How does a small protein get a grip on a greasy helix with polar and charged groups just beyond its end? Nonpolar side chains need a close fit, while polar ones need partners to replace the water they give up. That is the problem posed by our target, a DUF943 family protein from Enterobacteriaceae. Every complex here is a computer model, and every binding outcome is a prediction drawn from those models.

The target sequence is: MKNKFPVMLLCLFMIGAIYNFWTLRPVSILYVYSDGYGIVNLVVDHMPLTDRGKIGWYLAHREYIQSTYPLFPEIRHRYYVTNVGEGFTNQENSPHEDLRCFPAIDSKKNCVIKDYFLIVDENVNENTRFYVSDGEVEYQMMSEHKLEFIPRPEALQE

We start from an 89-residue minibinder that meets it mainly through two helices: GPTVYPLPFGDNGTAYLTIDDKGNIDIEFEEDATVTRSEAMEVYLQMFEIISDKLESLEDEEAQERLLENTANLLIKFGDEVEFRYVDD

Folding the sequences together gives this model.
Amino acid sequence: MKNKFPVMLLCLFMIGAIYNFWTLRPVSILYVYSDGYGIVNLVVDHMPLTDRGKIGWYLAHREYIQSTYPLFPEIRHRYYVTNVGEGFTNQENSPHEDLRCFPAIDSKKNCVIKDYFLIVDENVNENTRFYVSDGEVEYQMMSEHKLEFIPRPEALQE
Amino acid sequence: GPTVYPLPFGDNGTAYLTIDDKGNIDIEFEEDATVTRSEAMEVYLQMFEIISDKLESLEDEEAQERLLENTANLLIKFGDEVEFRYVDD
């Protein structure tokens, strides 16, 4: 029976629609930390599933970020986009996790687990660089919406 | 040879869907194109109509199978490009 192919195509598109359009829901920025010297941490509730999607989100918000945290030539600028996970925590509730804590939050639960969706090096007169997949994958911005893959992330290795 | 379908992609961009009679399919996007959720959905539905029409027109069952398999990969690529180019309304 030849009619199985149209049904298979319909199912493929229905699954694809659920997958693709579920991930486009707006990202909520829950907290912003700045050290005043080039480090900004954006704590978010989720991000797009793909590396390109995460980078695209940053590019859409870059003007806002830079209007609030301008770039200066003598300072290295690094932005962290951090997964809030199941919520803010502390050492007592997450004793075996590597935590990033924010003293300015007036709560005992003022930490997040160090789980970065994206790290961005955004420096004057340099191409923007992106680190995804737990720092193992690096991209460089060559032009608007054109990325070059860099196979070995060097700056995030410890 | 392959047929090219230019699809409006956002306000000022175009996506180019290419399908041949052997079941090969690909999509390419203009470098600076951006897209909203509703605009991406419109392109997605147009792709369904075009690919569905092509699937029905193919006489070779192997070409139909290849088109289905290649469409799965195409939809992953489409989703990745939409997420990369996405802007809020």
């Amino acid at each position: 029976m030849k009619n199985k192919f149209p049904v298979m195509l319909l199912c493929l598109f229905m699954i694809g629609a659920i997958y693709n359009f579920w991930t486009l829901r707006p990202v909520s920025i829950l907290y912003v930390y700045s050290d005043g010297y080039g480090i900004v941490n954006l704590v978010v509730d989720h991000m797009p599933l793909t590396d390109r999607g995460k980078i695209g989100w940053y590019l859409a918000h870059r003007e806002y970020i830079q209007s609030t945290y301008p770039l200066f030539p003598e300072i290295r600028h690094r932005y962290y986009v951090t997964n809030v996970g199941e919520g803010f925590t502390n050492q007592e509730n997450s004793p075996h996790e590597d935590l990033r804590c924010f003293p300015a939050i007036d709560s005992k639960k003022n930490c997040v687990i160090k789980d970065y969706f994206l790290i961005v090096d955004e420096n004057v007169n340099e191409n923007t660089r992106f680190y995804v997949s737990d720092g193992e994958v690096e991209y460089q911005m060559m032009s608007e919406h054109k990325l070059e893959f860099i196979p070995r992330p060097e700056a995030l290795q410890e | 040879g392959p047929t090219v379908y230019p699809l409006p992609f956002g306000d000022n961009g175009t996506a180019y869907l290419t399908i041949d009679d052997k079941g090969n399919i690909d999509i390419e996007f203009e470098e600076d194109a951006t897209v909203t959720r509703s605009e991406a959905m419109e392109v997605y539905l147009q792709m369904f109509e075009i690919i569905s029409d092509k699937l029905e027109s193919l006489e070779d069952e192997e070409a139909q199978e290849r088109l289905l398999e290649n469409t799965a990969n195409l939809l992953i690529k489409f989703g990745d490009e939409v997420e990369f180019r996405y802007v809020d309304d």

The first trial is L75→M, in the binder's second helix, where leucine rests against target L12 and F13. The variant shows unchanged predicted binding. Methionine keeps those partners and reaches G16, so either flexible or branched nonpolar bulk seems to serve. We keep leucine.

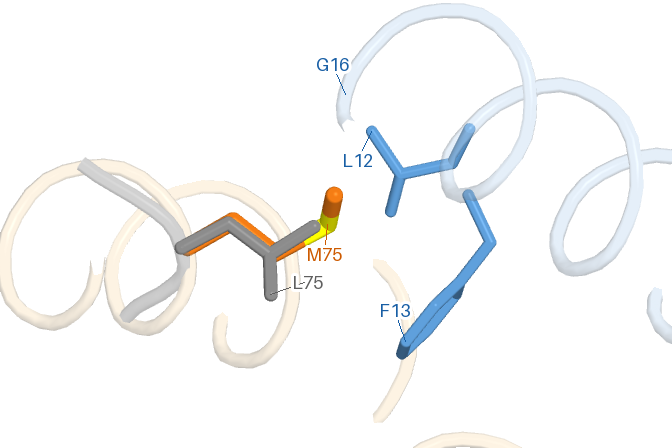
L75→M near target L12, F13 and G16, with the old side chain gray, the new one orange and target residues blue, as in all close-ups. Only one of the repeated predictions is pictured each time, with dashes for its possible hydrogen bonds; the description keeps to bonds found in a majority of the models.

Next comes S52→F + L68→E. Serine, in the first helix, grazes target L9, and leucine, in the second, lies against F5, M8 and L9. The prediction is weakened binding relative to the best design so far, so neither change stays. Phenylalanine reaches P6 and L9, while glutamate loses L9. A charge among greasy side chains is the natural suspect, though the pair cannot settle that.

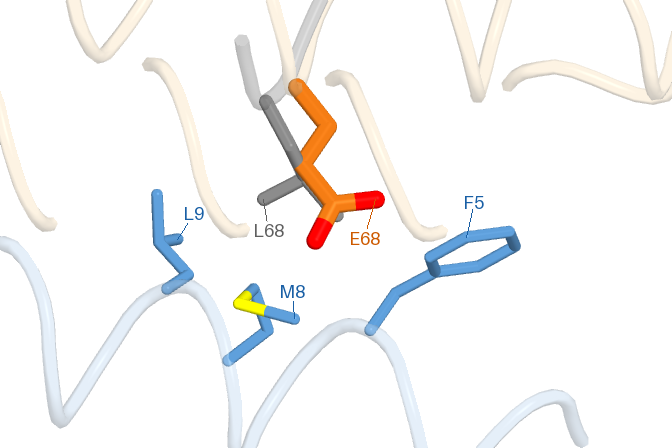
L68→E beside target F5, M8 and L9.

What does L68→W do to that same contact with F5, M8 and L9? It leaves predicted affinity where it was. Tryptophan trades F5 for L12 and hydrogen-bonds to the M8 backbone. There appears to be room for a large ring, but no reward, and leucine stays.

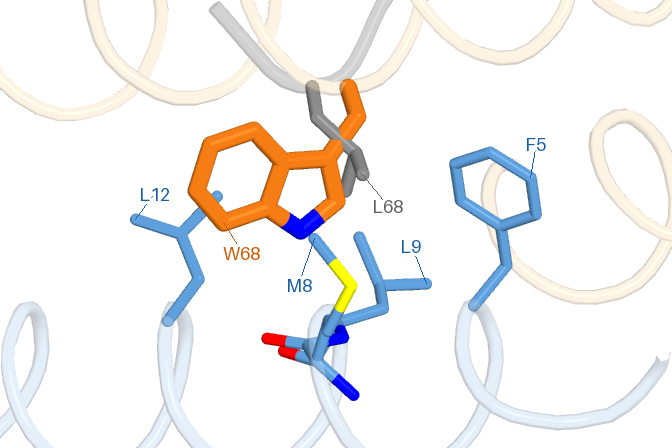
L68→W among target F5, M8, L9 and L12.

With S52→Y, we return to the serine that skims target L9. This binder is expected to hold the target much like the best design so far, and we set it aside. Tyrosine covers P6 and L9. Since a ring is tolerated here, L68→E looks the likelier cause of the earlier loss.

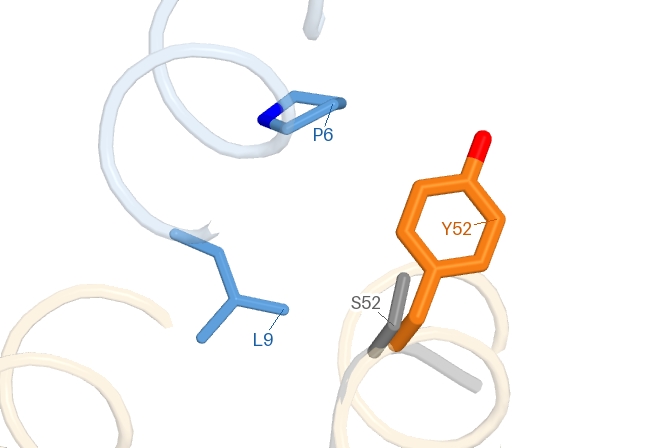
S52→Y beside target P6 and L9.

E81→L replaces a second-helix glutamate that forms a salt bridge with target R52. Predicted binding is flat. Leucine finds no steady partner, and binder D80 loses its bridge to R52 too. These charge pairs may be worth little, perhaps because water competes for them. Glutamate remains.

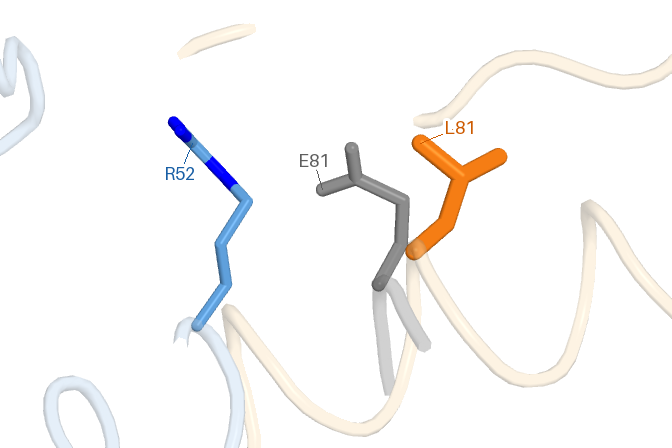
E81→L near target R52.

Farther along that helix, R85→H changes an arginine that only brushes target H145. The model has it binding no differently. Histidine makes no lasting contact, so little seems to be at stake, and we retain arginine.

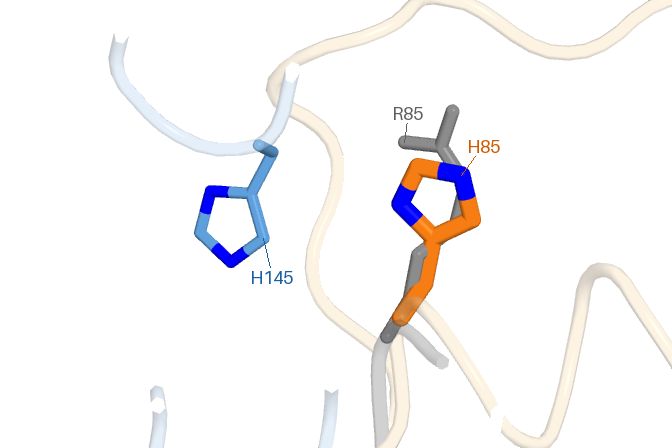
R85→H near target H145.

Now consider Y44→A + E81→M. The first-helix tyrosine lies over target F13, G16, A17 and F21 and hydrogen-bonds to the F13 and A17 backbone, while the glutamate pairs with R52. This variant shows reduced predicted binding and is dropped. It has no reliable pose from which to read contacts. Because E81→L was tolerated, losing the ring at 44 is the more plausible cause.

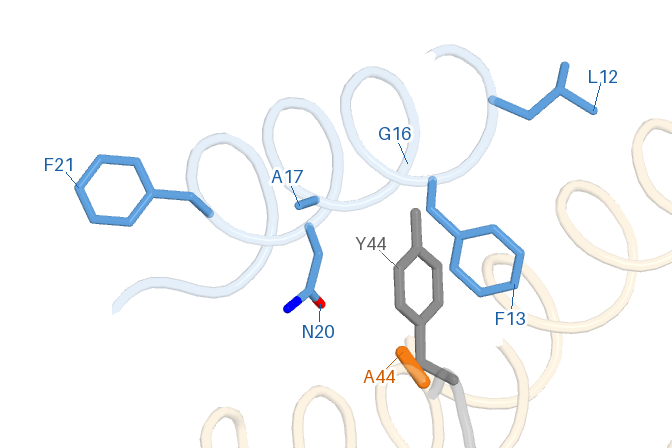
Y44→A with target L12, F13, G16, A17, N20 and F21.

E31→F alters a binder loop residue that lightly touches target S143 through K146. The computed verdict is no change from the best design so far. Phenylalanine finds nothing steady to rest on, as we might expect at a polar edge, and is not kept.

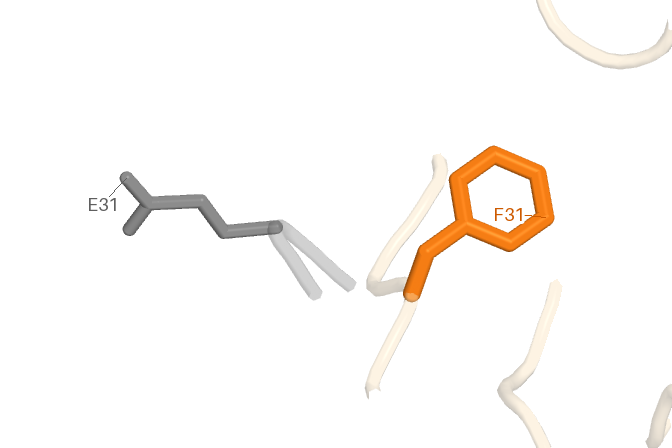
E31→F, with the old binder laid onto the new pose and no target residue close enough to draw.

And what does E31→D do to that glancing contact? Predicted affinity holds level. The shorter acid forms a salt bridge with target K146, a reminder that a new contact need not be a net gain. We stay with glutamate.

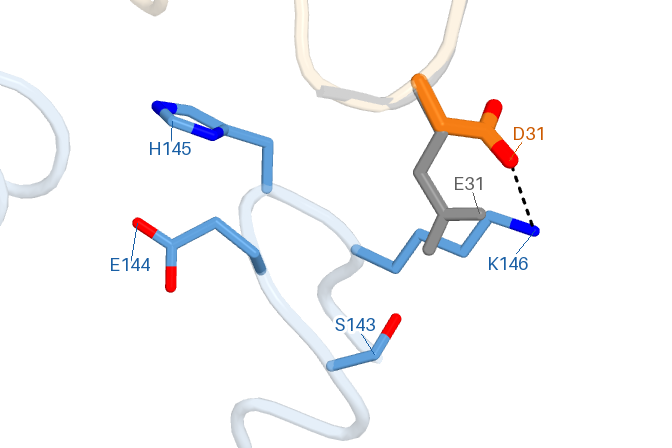
E31→D beside target S143, E144, H145 and K146.

D80→N neutralizes a second-helix aspartate that hydrogen-bonds to target T50 and pairs with R52. The binder is predicted to hold on about as tightly as before. Asparagine merely grazes T50, again suggesting that the bridges to R52 contribute little. The change is not adopted.

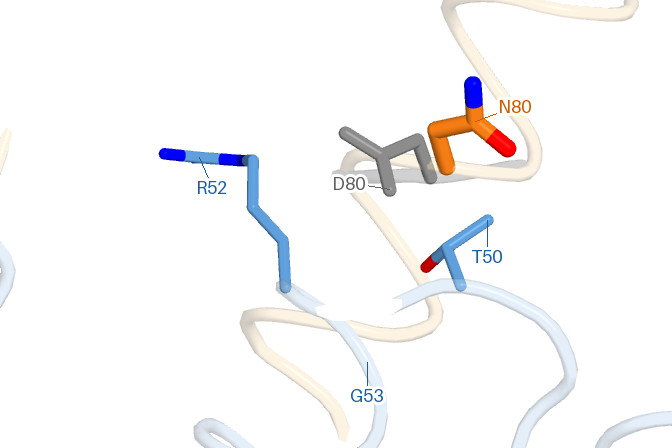
D80→N near target T50, R52 and G53.

Y44→H revisits the tyrosine spanning target F13, G16, A17 and F21. Predicted binding goes up sharply, and this becomes the best design so far. Histidine gives up F21 but still covers F13, G16 and A17 and hydrogen-bonds to the F13 backbone. Nearby, binder M41 moves from F21 to A17, and R37 picks up F21. A compact polar ring may let the helices settle together better, while supplying packing and a hydrogen bond that alanine cannot.

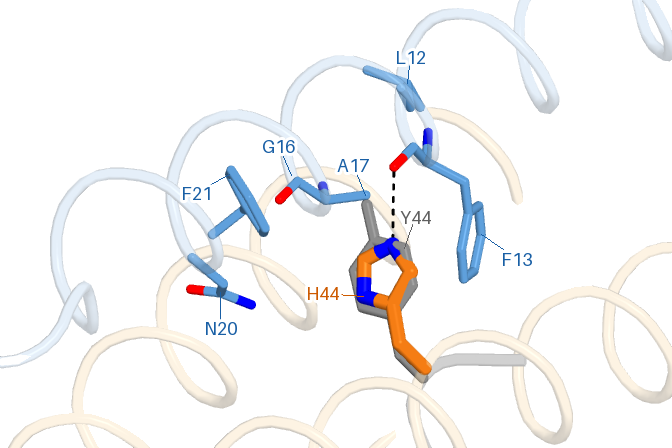
Y44→H with target L12, F13, G16, A17, N20 and F21.

On that background, R37→W replaces the first-helix arginine lying along target F21 and L24. The model says it binds worse, so arginine stays. Tryptophan touches F21, R25 and P26, the pose shifts, and binder H44 swaps its bond to the F13 backbone for one to N20. The rigid ring probably disturbs the fit between the helices.

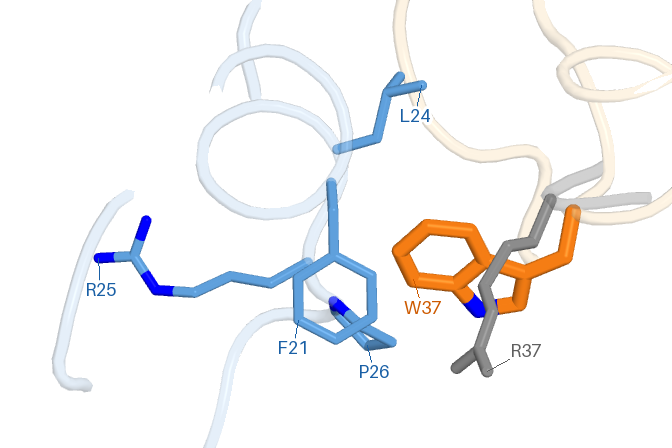
R37→W near target F21, L24, R25 and P26, with the old binder laid onto the new pose.

V82→A + E83→Q changes neighbors in the second helix. Valine hardly reaches target L24, and glutamate at this stage hydrogen-bonds to Y19, T23 and T50. The variant shows improved predicted binding, and both changes join H44 in the best design so far. Alanine now sits against L24, and glutamine bonds to Y19 and T50 while touching T23 and L24. Less bulk may allow a closer approach, and an amide is cheaper to bury than a charge, but we cannot divide the credit.

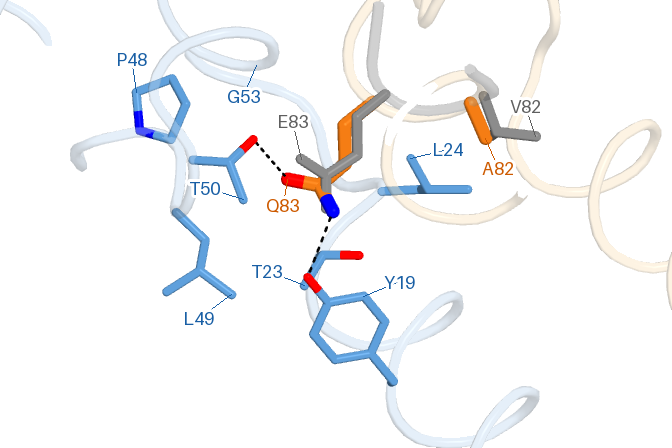
V82→A + E83→Q among target Y19, T23, L24, P48, L49, T50 and G53.

L55→E puts an acid where the first helix meets target F5, P6 and L9. The prediction comes back essentially unchanged, and we keep leucine. Glutamate touches the same residues, and binder E61 gains a salt bridge to target K4. Perhaps, near the end of the interface, the charge can stay in water.

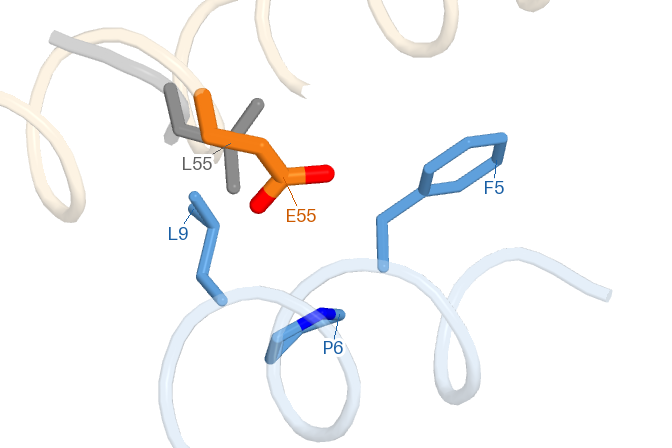
L55→E beside target F5, P6 and L9.

What about A82→W, at the alanine resting on target L24? It lowers predicted affinity steeply and is discarded. Tryptophan still touches L24, but binder Q83 loses its hydrogen bond to Y19 and M41 loses A17. The likely problem is crowding in a space suited to something small.

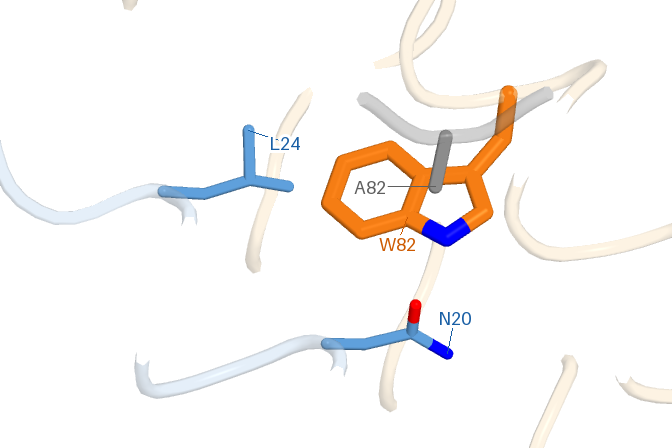
A82→W beside target N20 and L24.

Q83→M replaces the glutamine bonded to target Y19 and T50. This binder is expected to hold the target far more loosely, so glutamine stays. Methionine fits against T23, L24, P48 and G53, but those hydrogen bonds are gone. With size roughly preserved, the result suggests that packing cannot substitute for a polar partner here.

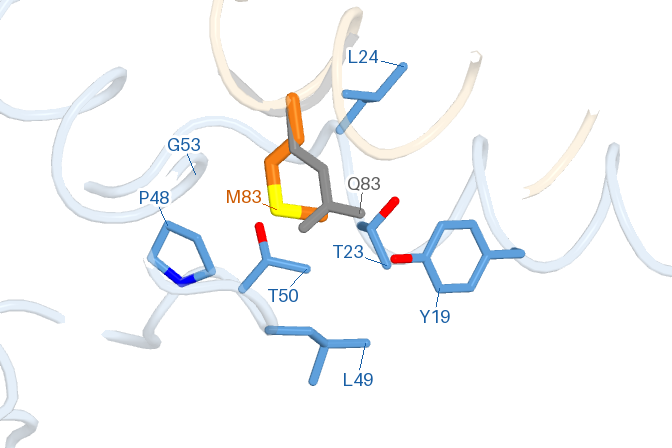
Q83→M among target Y19, T23, L24, P48, L49, T50 and G53.

T71→A trims a second-helix threonine that contacts target L9 and F13. Computed binding is flat against the best design so far. Alanine only skims L9, L12 and F13, so larger neighbors presumably do most of the packing. Threonine is retained.

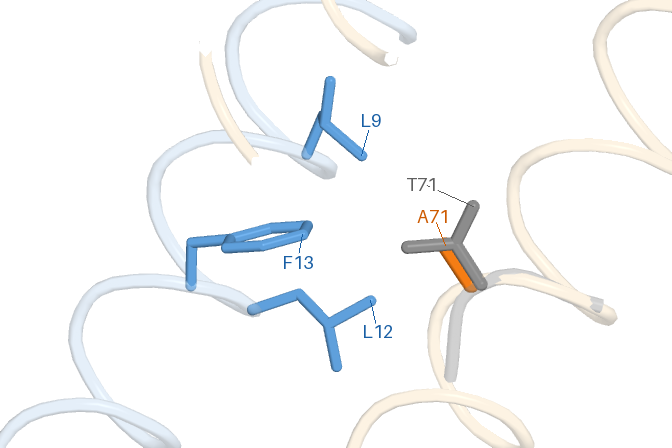
T71→A near target L9, L12 and F13.

The best design overall therefore carries Y44→H + V82→A + E83→Q. It has a confidently modeled interface and is predicted to bind far better than the starting design.

Its sequence is: GPTVYPLPFGDNGTAYLTIDDKGNIDIEFEEDATVTRSEAMEVHLQMFEIISDKLESLEDEEAQERLLENTANLLIKFGDEAQFRYVDD

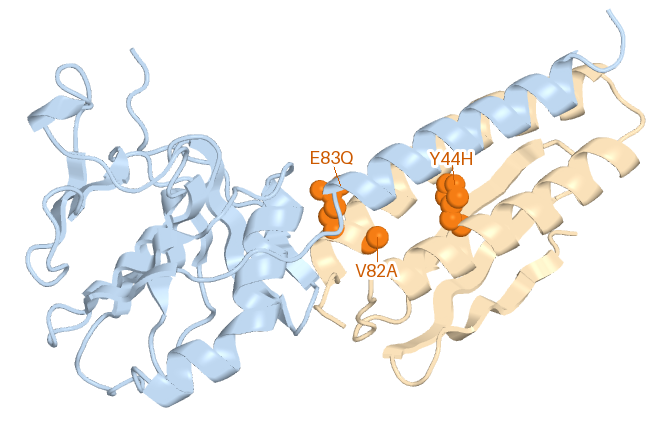
The final complex, with the target pale blue, the binder pale orange and side chains that differ from the start as orange spheres.

So what does this target want? The predictions favor a nonpolar face against target F5, L9, L12 and F13, supplied by binder F48, I51, L68 and L75, with F84 covering a separate patch around target I55, L59 and L147. Of these, only 68 and 75 were varied, and both accept another hydrophobic residue. The clearest preferences are for histidine at binder 44, close to the target backbone at F13 and A17, a small residue at 82 against target L24, and a hydrogen-bonding side chain such as glutamine at 83, facing target Y19 and T50.

The predictions argue against tryptophan at binder 37 or 82 and methionine at 83, and less directly against alanine at 44 or an acid at 68. Adding rings or salt bridges around the edges brings no predicted gain. What the models favor is a close fit along the target's helix, with polar groups placed where they have partners.